# Designing a small helical binder for a Bacteroidota HD/PDEase domain

The target was an HD/PDEase domain-containing protein from Bacteroidota. Its sequence, which may cover just one domain, was: MDFKNLELHILSFLKENLSDKLLYHNLQHSIDVAYFTEFIGKKENCTSLEITLLKTAALLHDSGFIKQYFHNEKYAIEFARQLLPDFDYHTNEIEIISSIIASTEVKVTPTTHLQKILKDADYYNFGLKQYTTSAMALREEMEFYGTSYSAVEWKNVQIKFLEKHQYYTQAAISEWLETKKINLDKLKSSL

The starting binder, a 65-residue miniprotein with two helices, was: MDDDDEEEERIMKEFYKFVKRMIARAREEKKKLKKKGNKDKVDDLEDIIDILYDLLNFYFWYILS

A model of the two together, with the target as the first chain:
Amino acid sequence: MDFKNLELHILSFLKENLSDKLLYHNLQHSIDVAYFTEFIGKKENCTSLEITLLKTAALLHDSGFIKQYFHNEKYAIEFARQLLPDFDYHTNEIEIISSIIASTEVKVTPTTHLQKILKDADYYNFGLKQYTTSAMALREEMEFYGTSYSAVEWKNVQIKFLEKHQYYTQAAISEWLETKKINLDKLKSSL
Amino acid sequence: MDDDDEEEERIMKEFYKFVKRMIARAREEKKKLKKKGNKDKVDDLEDIIDILYDLLNFYFWYILS
């Protein structure tokens, strides 16, 4: 796996091709998820090889937003399968990465350790004090792509999403669950 | 975009619009019943509104899938 050159290629490709209307699902989001998947993966005792698979999946997982807003994970997988052979990724590594990307779909329950790690890292912002800033960016992005919420609707949708969401790994629970509960309590006590 | 994906997206968009309308109507009716002091019917509408927010959250999940 030539991760160094893959990373340079993906960062350049996403920078050039992601719409500037993607206020949440932007280049920085993919960089942050790659950072936090490595962070959680190390705390979960992943090998150097497993960390490379996770970071590769993280950088690619939102690449489907270049093609379309809805149902974009399948295009991220298609792009990964076309691209990764050029960077010395083998078929078994590509299938693992594809399975991890597929598991980032909101309603999919992760079944493997690597799937759980990336899925937890994809929701790192629920465990941060800056949650409100990230949520505002997502609301504004969704409005541009045709989904509008009133203040009351947006408050209640966030509450329902946070209540249904769970962290799967002990590392993510230790790091993020307490602040996530604080963020949820703040939403419930607001107007 | 796949033609089936486009049709699914249209159906889901209409569903989302319908759920928003039902929330708005239920909230307005709840406000009227609250002024009348009809506690039991206010509680029933609160339960209905909670279900409607679950459906609105289902659409939110759909968009992110």

The site on the target combined a hydrophobic patch (Leu138, Met142, Trp154, Val157 and Phe161) with charged neighbors such as Glu153, Lys160 and Lys164. Loops carrying Phe70, Val106 and Tyr149 bordered it. All structures and binding effects here are model predictions, not experimental findings. Every substitution was made in the binder and judged against the best design so far.

Step 1. Changing lysine 41 to glycine, phenylalanine 58 to aspartate and tryptophan 61 to glutamate was predicted to improve binding, and all three were kept. On the second helix, Glu61 preserved most of the tryptophan's packing and added a salt bridge to the target's Lys164. Asp58 grazed the same lysine, while position 41 stayed clear of the target. Acids beside a lysine plausibly helped, though no substitution was tested alone.

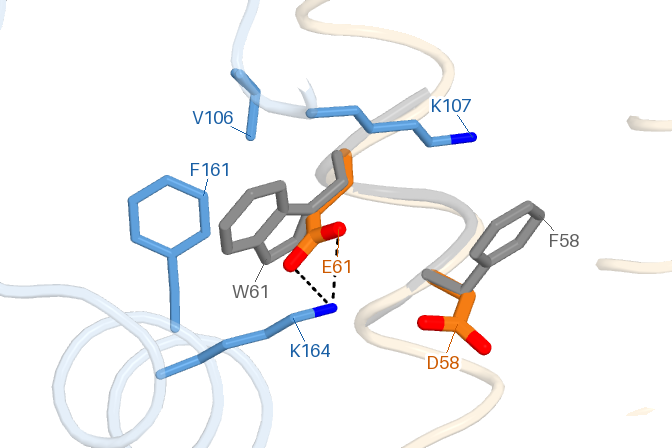
Tryptophan 61 to glutamate and phenylalanine 58 to aspartate near the target's Val106 and Lys164, with old side chains gray, new ones orange and target residues blue. In every panel, a dashed line is a polar contact in that particular model; only those that persist from model to model count as bonds in the text.

Step 2. With glutamate 61 to arginine, tyrosine 62 to glutamate and leucine 64 to valine, the binder was far less likely to bind, by the model. It could not be placed reliably, so its new contacts were unknown. Arginine put a positive charge where the salt bridge to the target's Lys164 had been, one possible cause.

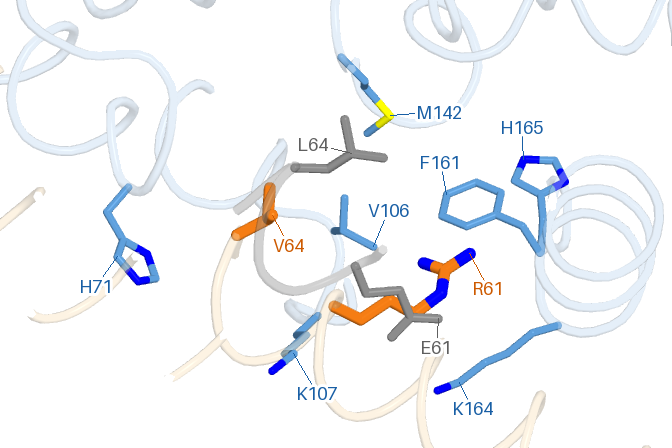
Glutamate 61 to arginine and leucine 64 to valine, overlaid on the earlier pose near the target's Val106 and Lys164.

Step 3. Glutamate 8 to alanine, aspartate 58 to tyrosine and isoleucine 63 to phenylalanine were together predicted to impair binding severely. No dependable complex emerged. The binder's Ile63 had rested against the target's Met142 and Thr147, where a rigid ring may have been too bulky.

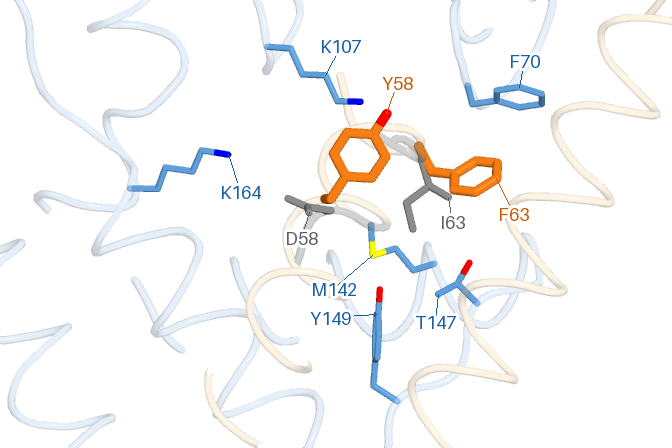
Isoleucine 63 to phenylalanine and aspartate 58 to tyrosine, overlaid on the earlier pose near the target's Met142 and Lys164.

Step 4. Next came tyrosine 53 to threonine, phenylalanine 60 to tyrosine and glutamate 61 to aspartate, which left the design much less likely to bind, by the model. Its position on the target was uncertain. The binder's Phe60 had filled the hydrophobic patch, where an added hydroxyl could be costly to bury. The shorter side chains at 53 and 61 may also have lost their reach.

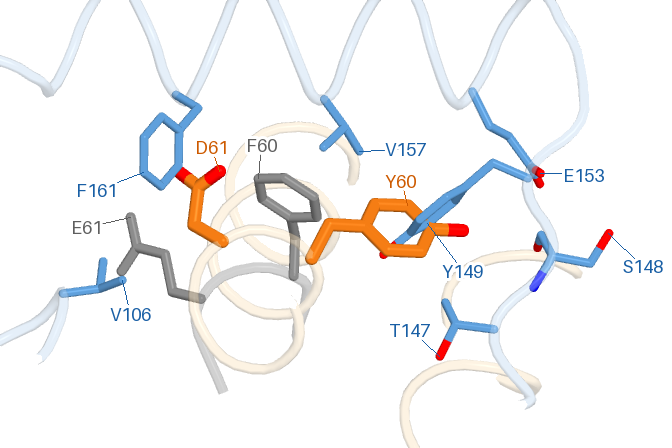
Phenylalanine 60 to tyrosine and glutamate 61 to aspartate, overlaid on the earlier pose near the target's Val157 and Phe161.

Step 5. Aspartate 5 to glutamine, tyrosine 53 to tryptophan and glutamate 61 to alanine were predicted to impair binding greatly. Trp53 actually touched more of the target, adding Val152, Glu153 and a hydrogen bond to Asn156. However, Gln5 reduced the salt bridge with the target's Lys74 to a hydrogen bond, and Ala61 gave up Phe161 and Lys164. Those losses may have outweighed the gains, even though the binder's Asp54 now paired with Lys164.

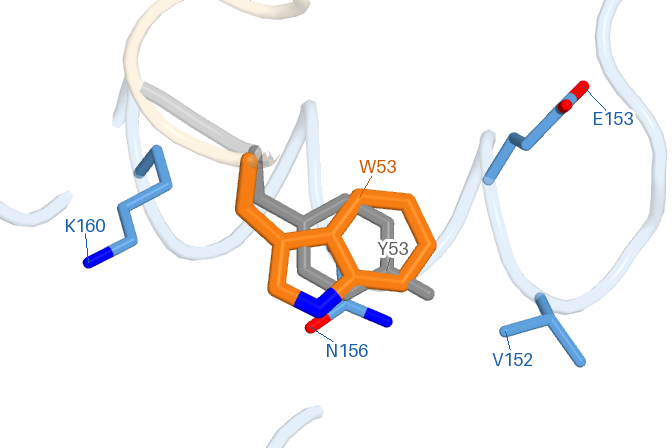
Tyrosine 53 to tryptophan beside the target's Val152, Glu153, Asn156 and Lys160.

Step 6. Combining glutamate 8 to methionine, tyrosine 53 to tryptophan and tyrosine 59 to alanine made the design far less likely to bind, by the model. No trustworthy pose resulted. The binder's Glu8 and Tyr59 had only brushed the target, and Trp53 had found room in the previous step, so the contacts offered no clear explanation.

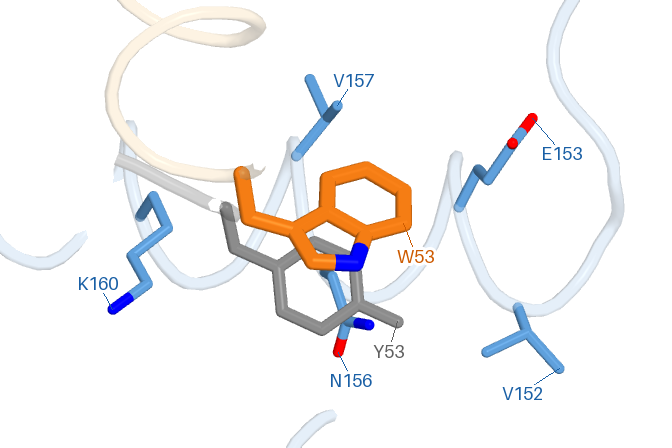
Tyrosine 53 to tryptophan with the target's Glu153, Asn156, Val157 and Lys160.

Step 7. For lysine 20 to tyrosine, glutamate 61 to tryptophan and tyrosine 62 to proline, the prediction was sharply impaired binding. The model settled on no clear arrangement. The binder's salt bridges to the target's Glu153 and Lys164 were no longer possible from positions 20 and 61. Proline, lacking a backbone NH, may also have distorted the end of the second helix.

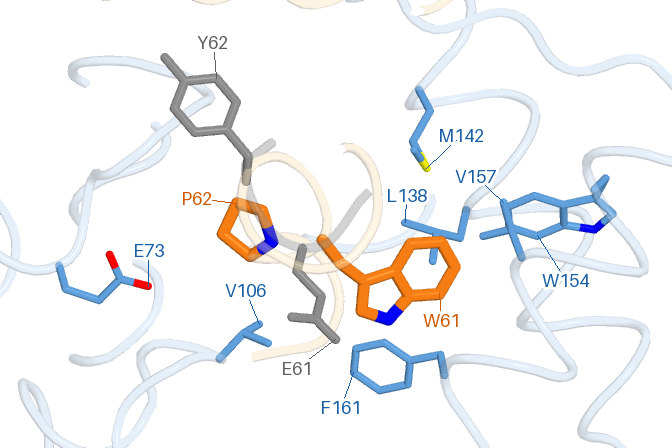
Glutamate 61 to tryptophan and tyrosine 62 to proline, with the target's Val106, Leu138 and Phe161.

Step 8. On its own, asparagine 57 to leucine made the design much more likely to bind, by the model, and it was carried forward. Both side chains lay against the target's Lys160 and Phe161. Leucine probably suited that ring and the lysine's hydrocarbon stem better than a polar amide did, and it also favors helices. Other contacts shifted, with the binder's Arg27 reaching the target's Val152.

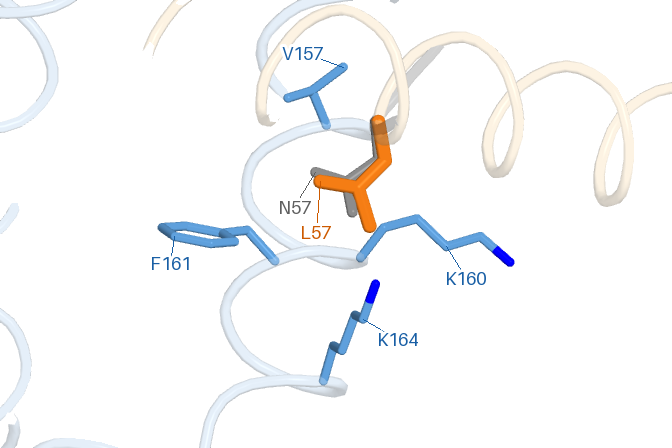
Asparagine 57 to leucine among the target's Val157, Lys160, Phe161 and Lys164.

Step 9. Tyrosine 53 to glutamate, also alone, was predicted to impair binding heavily. Glu53 still touched the target's Asn156 and Lys160 and gained a hydrogen bond to the former, but formed no salt bridge. The binder's Arg27, Asp54 and Leu56 each lost some packing. This spot seemed to need a broad nonpolar face more than a charge.

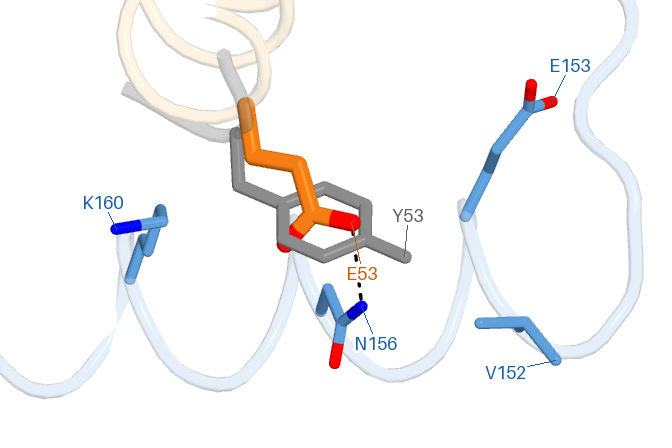
Tyrosine 53 to glutamate near the target's Glu153, Asn156 and Lys160.

Step 10. Shortening glutamate 8 to aspartate left predicted binding essentially unchanged, and the substitution was not kept. A hydrogen bond from the first helix to the target's His71 disappeared, which suggested that it had contributed little.

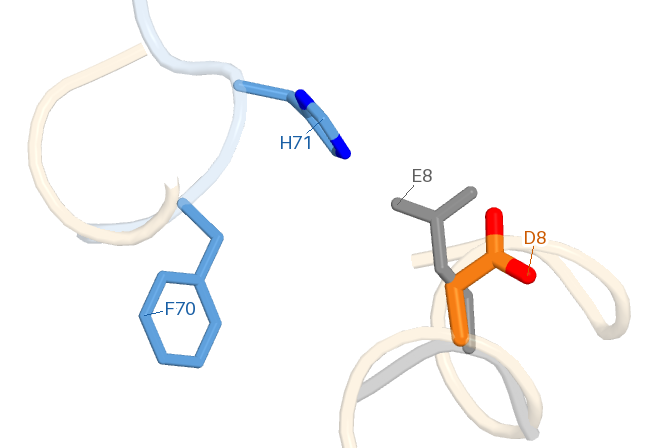
Glutamate 8 to aspartate by the target's Phe70 and His71.

Step 11. After tyrosine 16 to aspartate, leucine 56 to phenylalanine and tyrosine 59 to tryptophan, the design was far less likely to bind, by the model. Phe56 kept the leucine's partners, and Trp59 added a hydrogen bond to the target's Thr147. The first helix loosened, though: Asp16 left the loop around the target's Ser148, and the binder's Lys13 and Lys20 lost their bonds to Gly146 and Glu153. Either the new charge or the larger rings could have disturbed it.

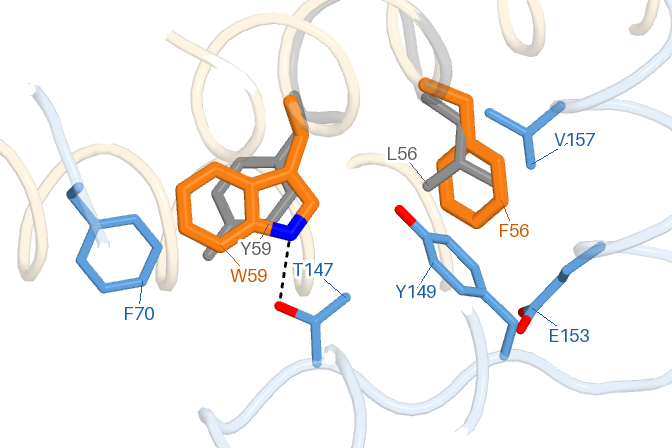
Leucine 56 to phenylalanine and tyrosine 59 to tryptophan near the target's Thr147, Tyr149 and Val157.

Step 12. Lysine 13 to isoleucine, tyrosine 53 to phenylalanine and leucine 64 to valine were predicted to impair binding. Phe53 extended its packing to the target's Val152 and Glu153, but Ile13 could not hydrogen-bond to the backbone of Gly146. The shorter Val64 lost the target's Tyr69, and the binder's terminal Ser65 let go of His71 and Glu105. A looser tail may have been part of the cost.

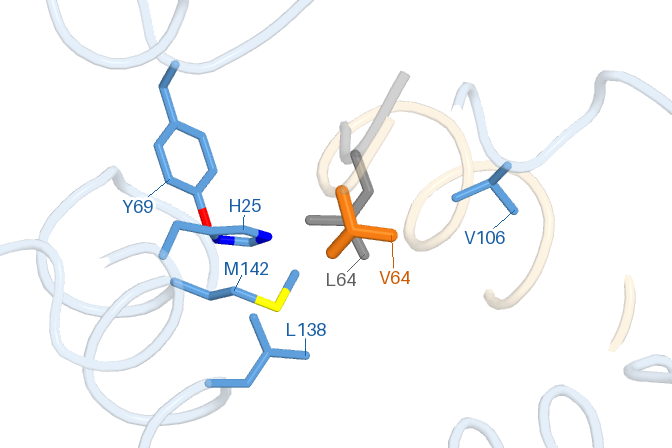
Leucine 64 to valine among the target's Tyr69, Val106, Leu138 and Met142.

Step 13. A design with lysine 20 to valine, tyrosine 62 to lysine and serine 65 to phenylalanine was much less likely to bind, by the model. Its placement was unresolved. Valine could not replace the lysine's bonds to the target's Ser148 and Glu153, position 62 lost the ring that had met Phe70, and Phe65 may have crowded the tail.

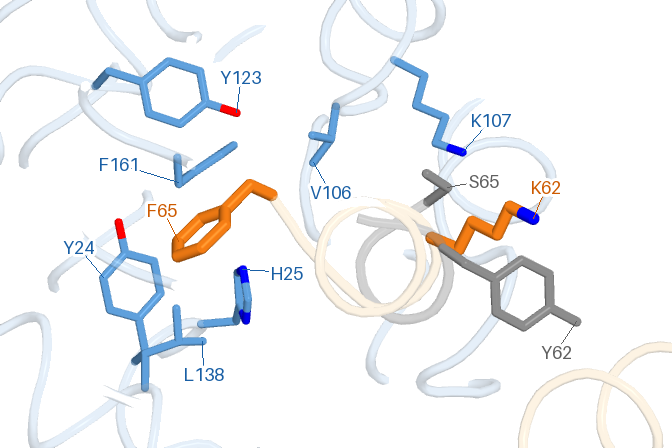
Serine 65 to phenylalanine and tyrosine 62 to lysine, overlaid on the earlier pose near the target's His25, Val106 and Leu138.

Step 14. Aspartate 5 to glycine, lysine 20 to tyrosine and isoleucine 63 to phenylalanine brought a large predicted impairment of binding. Again there was no reliable pose. The charges that had paired with the target's Lys74 and Glu153 were gone, and the binder's position 63 once more carried a ring. Any of these could have contributed.

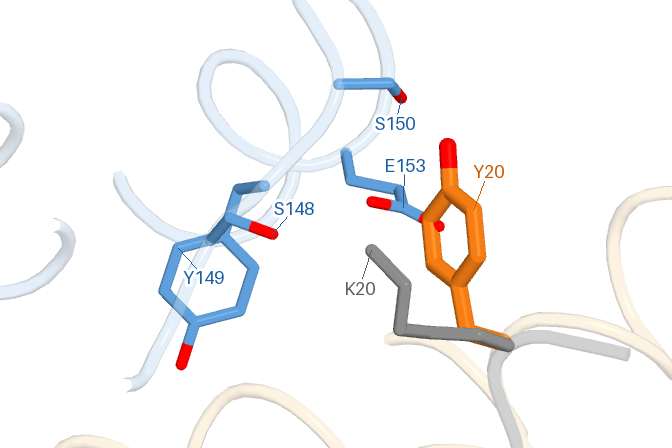
Lysine 20 to tyrosine, overlaid on the earlier pose beside the target's Ser148 and Glu153.

Step 15. Aspartate 5 to glutamate, tyrosine 53 to phenylalanine and isoleucine 63 to valine were predicted to improve binding, and this became the best design so far. The longer Glu5 held the salt bridge to the target's Lys74 and also reached His71. Phe53 added the target's Val152, while Val63 added Phe70 alongside Tyr69 and Met142. Each preserved the character of its position while perhaps refining the fit, so the credit could not be divided.

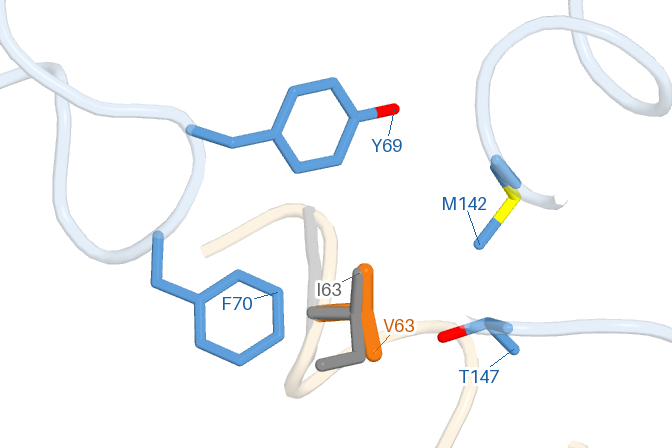
Isoleucine 63 to valine near the target's Tyr69, Phe70 and Met142.

Step 16. The single substitution of phenylalanine 53 to leucine made the design less likely to bind, by the model. Leu53 stayed on the target's Asn156 and Lys160 but fell short of Val152. Hydrophobicity alone was apparently not enough, and the ring's shape and reach seemed to matter.

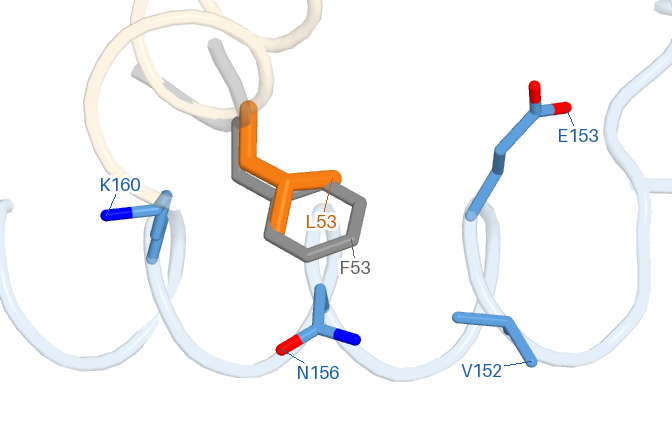
Phenylalanine 53 to leucine beside the target's Val152, Asn156 and Lys160.

Step 17. Aspartate 2 to threonine, phenylalanine 15 to isoleucine and tyrosine 16 to alanine made no appreciable difference to predicted binding and were not adopted. Positions 2 and 15 had no lasting contact with the target before or after. Ala16 lost the tyrosine's hold on the target's Thr147 and Ser148, while the binder's Lys20 picked up Tyr149. The tyrosine therefore looked dispensable here, and its loss alone probably did not explain step 11.

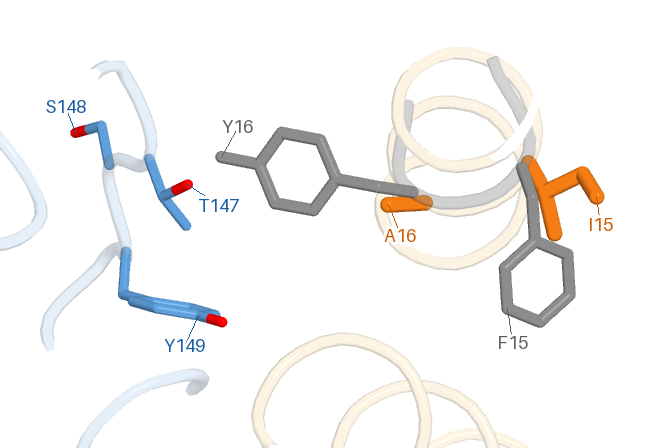
Tyrosine 16 to alanine and phenylalanine 15 to isoleucine near the target's Thr147, Ser148 and Tyr149.

Step 18. Glutamate 9 to isoleucine, leucine 56 to glutamine and phenylalanine 60 to leucine were predicted to impair binding. Ile9 stayed on the target's Phe70, and Gln56 traded packing on Val157 for a hydrogen bond to Glu153. Leu60 no longer reached the target's Leu138, Tyr149 or Trp154, so an underfilled hydrophobic patch was a likely contributor.

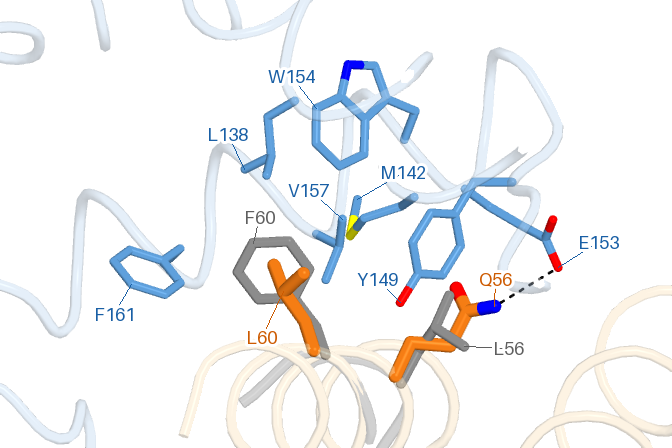
Phenylalanine 60 to leucine and leucine 56 to glutamine among the target's Leu138, Tyr149, Trp154 and Val157.

The best design overall came from step 15 and combined the substitutions of steps 1, 8 and 15. By the model, it was far more likely to bind than the starting design, and its interface was predicted with confidence. Its sequence was: MDDDEEEEERIMKEFYKFVKRMIARAREEKKKLKKKGNKDGVDDLEDIIDILFDLLLDYFEYVLS

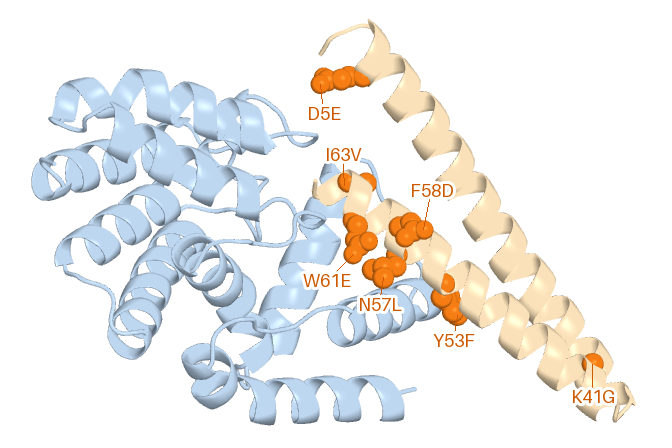
The whole final complex, with the target pale blue, the binder pale orange and side chains that differ from the start as orange spheres.

The predictions favored a nonpolar face on the binder's second helix. Phe60 sat at its center in the target's hydrophobic patch, flanked by Leu56 and Leu64, with a compact Val63 against the target's Met142 and Phe70. The clearest evidence came from single substitutions: leucine beat asparagine at 57, and an aromatic ring at 53 beat both glutamate and leucine.

Around that face, the favored designs matched the target's charges. The binder's Glu5 paired with the target's Lys74, Lys20 with Glu153, Asp50 and Asp54 with Lys160, and Glu61 with Lys164. The binder's Lys13 and Ser65 bonded to the backbone of target loops, whereas its contacts from positions 8 and 16 appeared expendable.

The predictions argued against glutamate or leucine at 53. More tentatively, because these substitutions came in groups, they disfavored removing the charges at 5, 20 or 61, replacing Phe60 or Tyr62, putting a ring at 63 and shortening Leu64.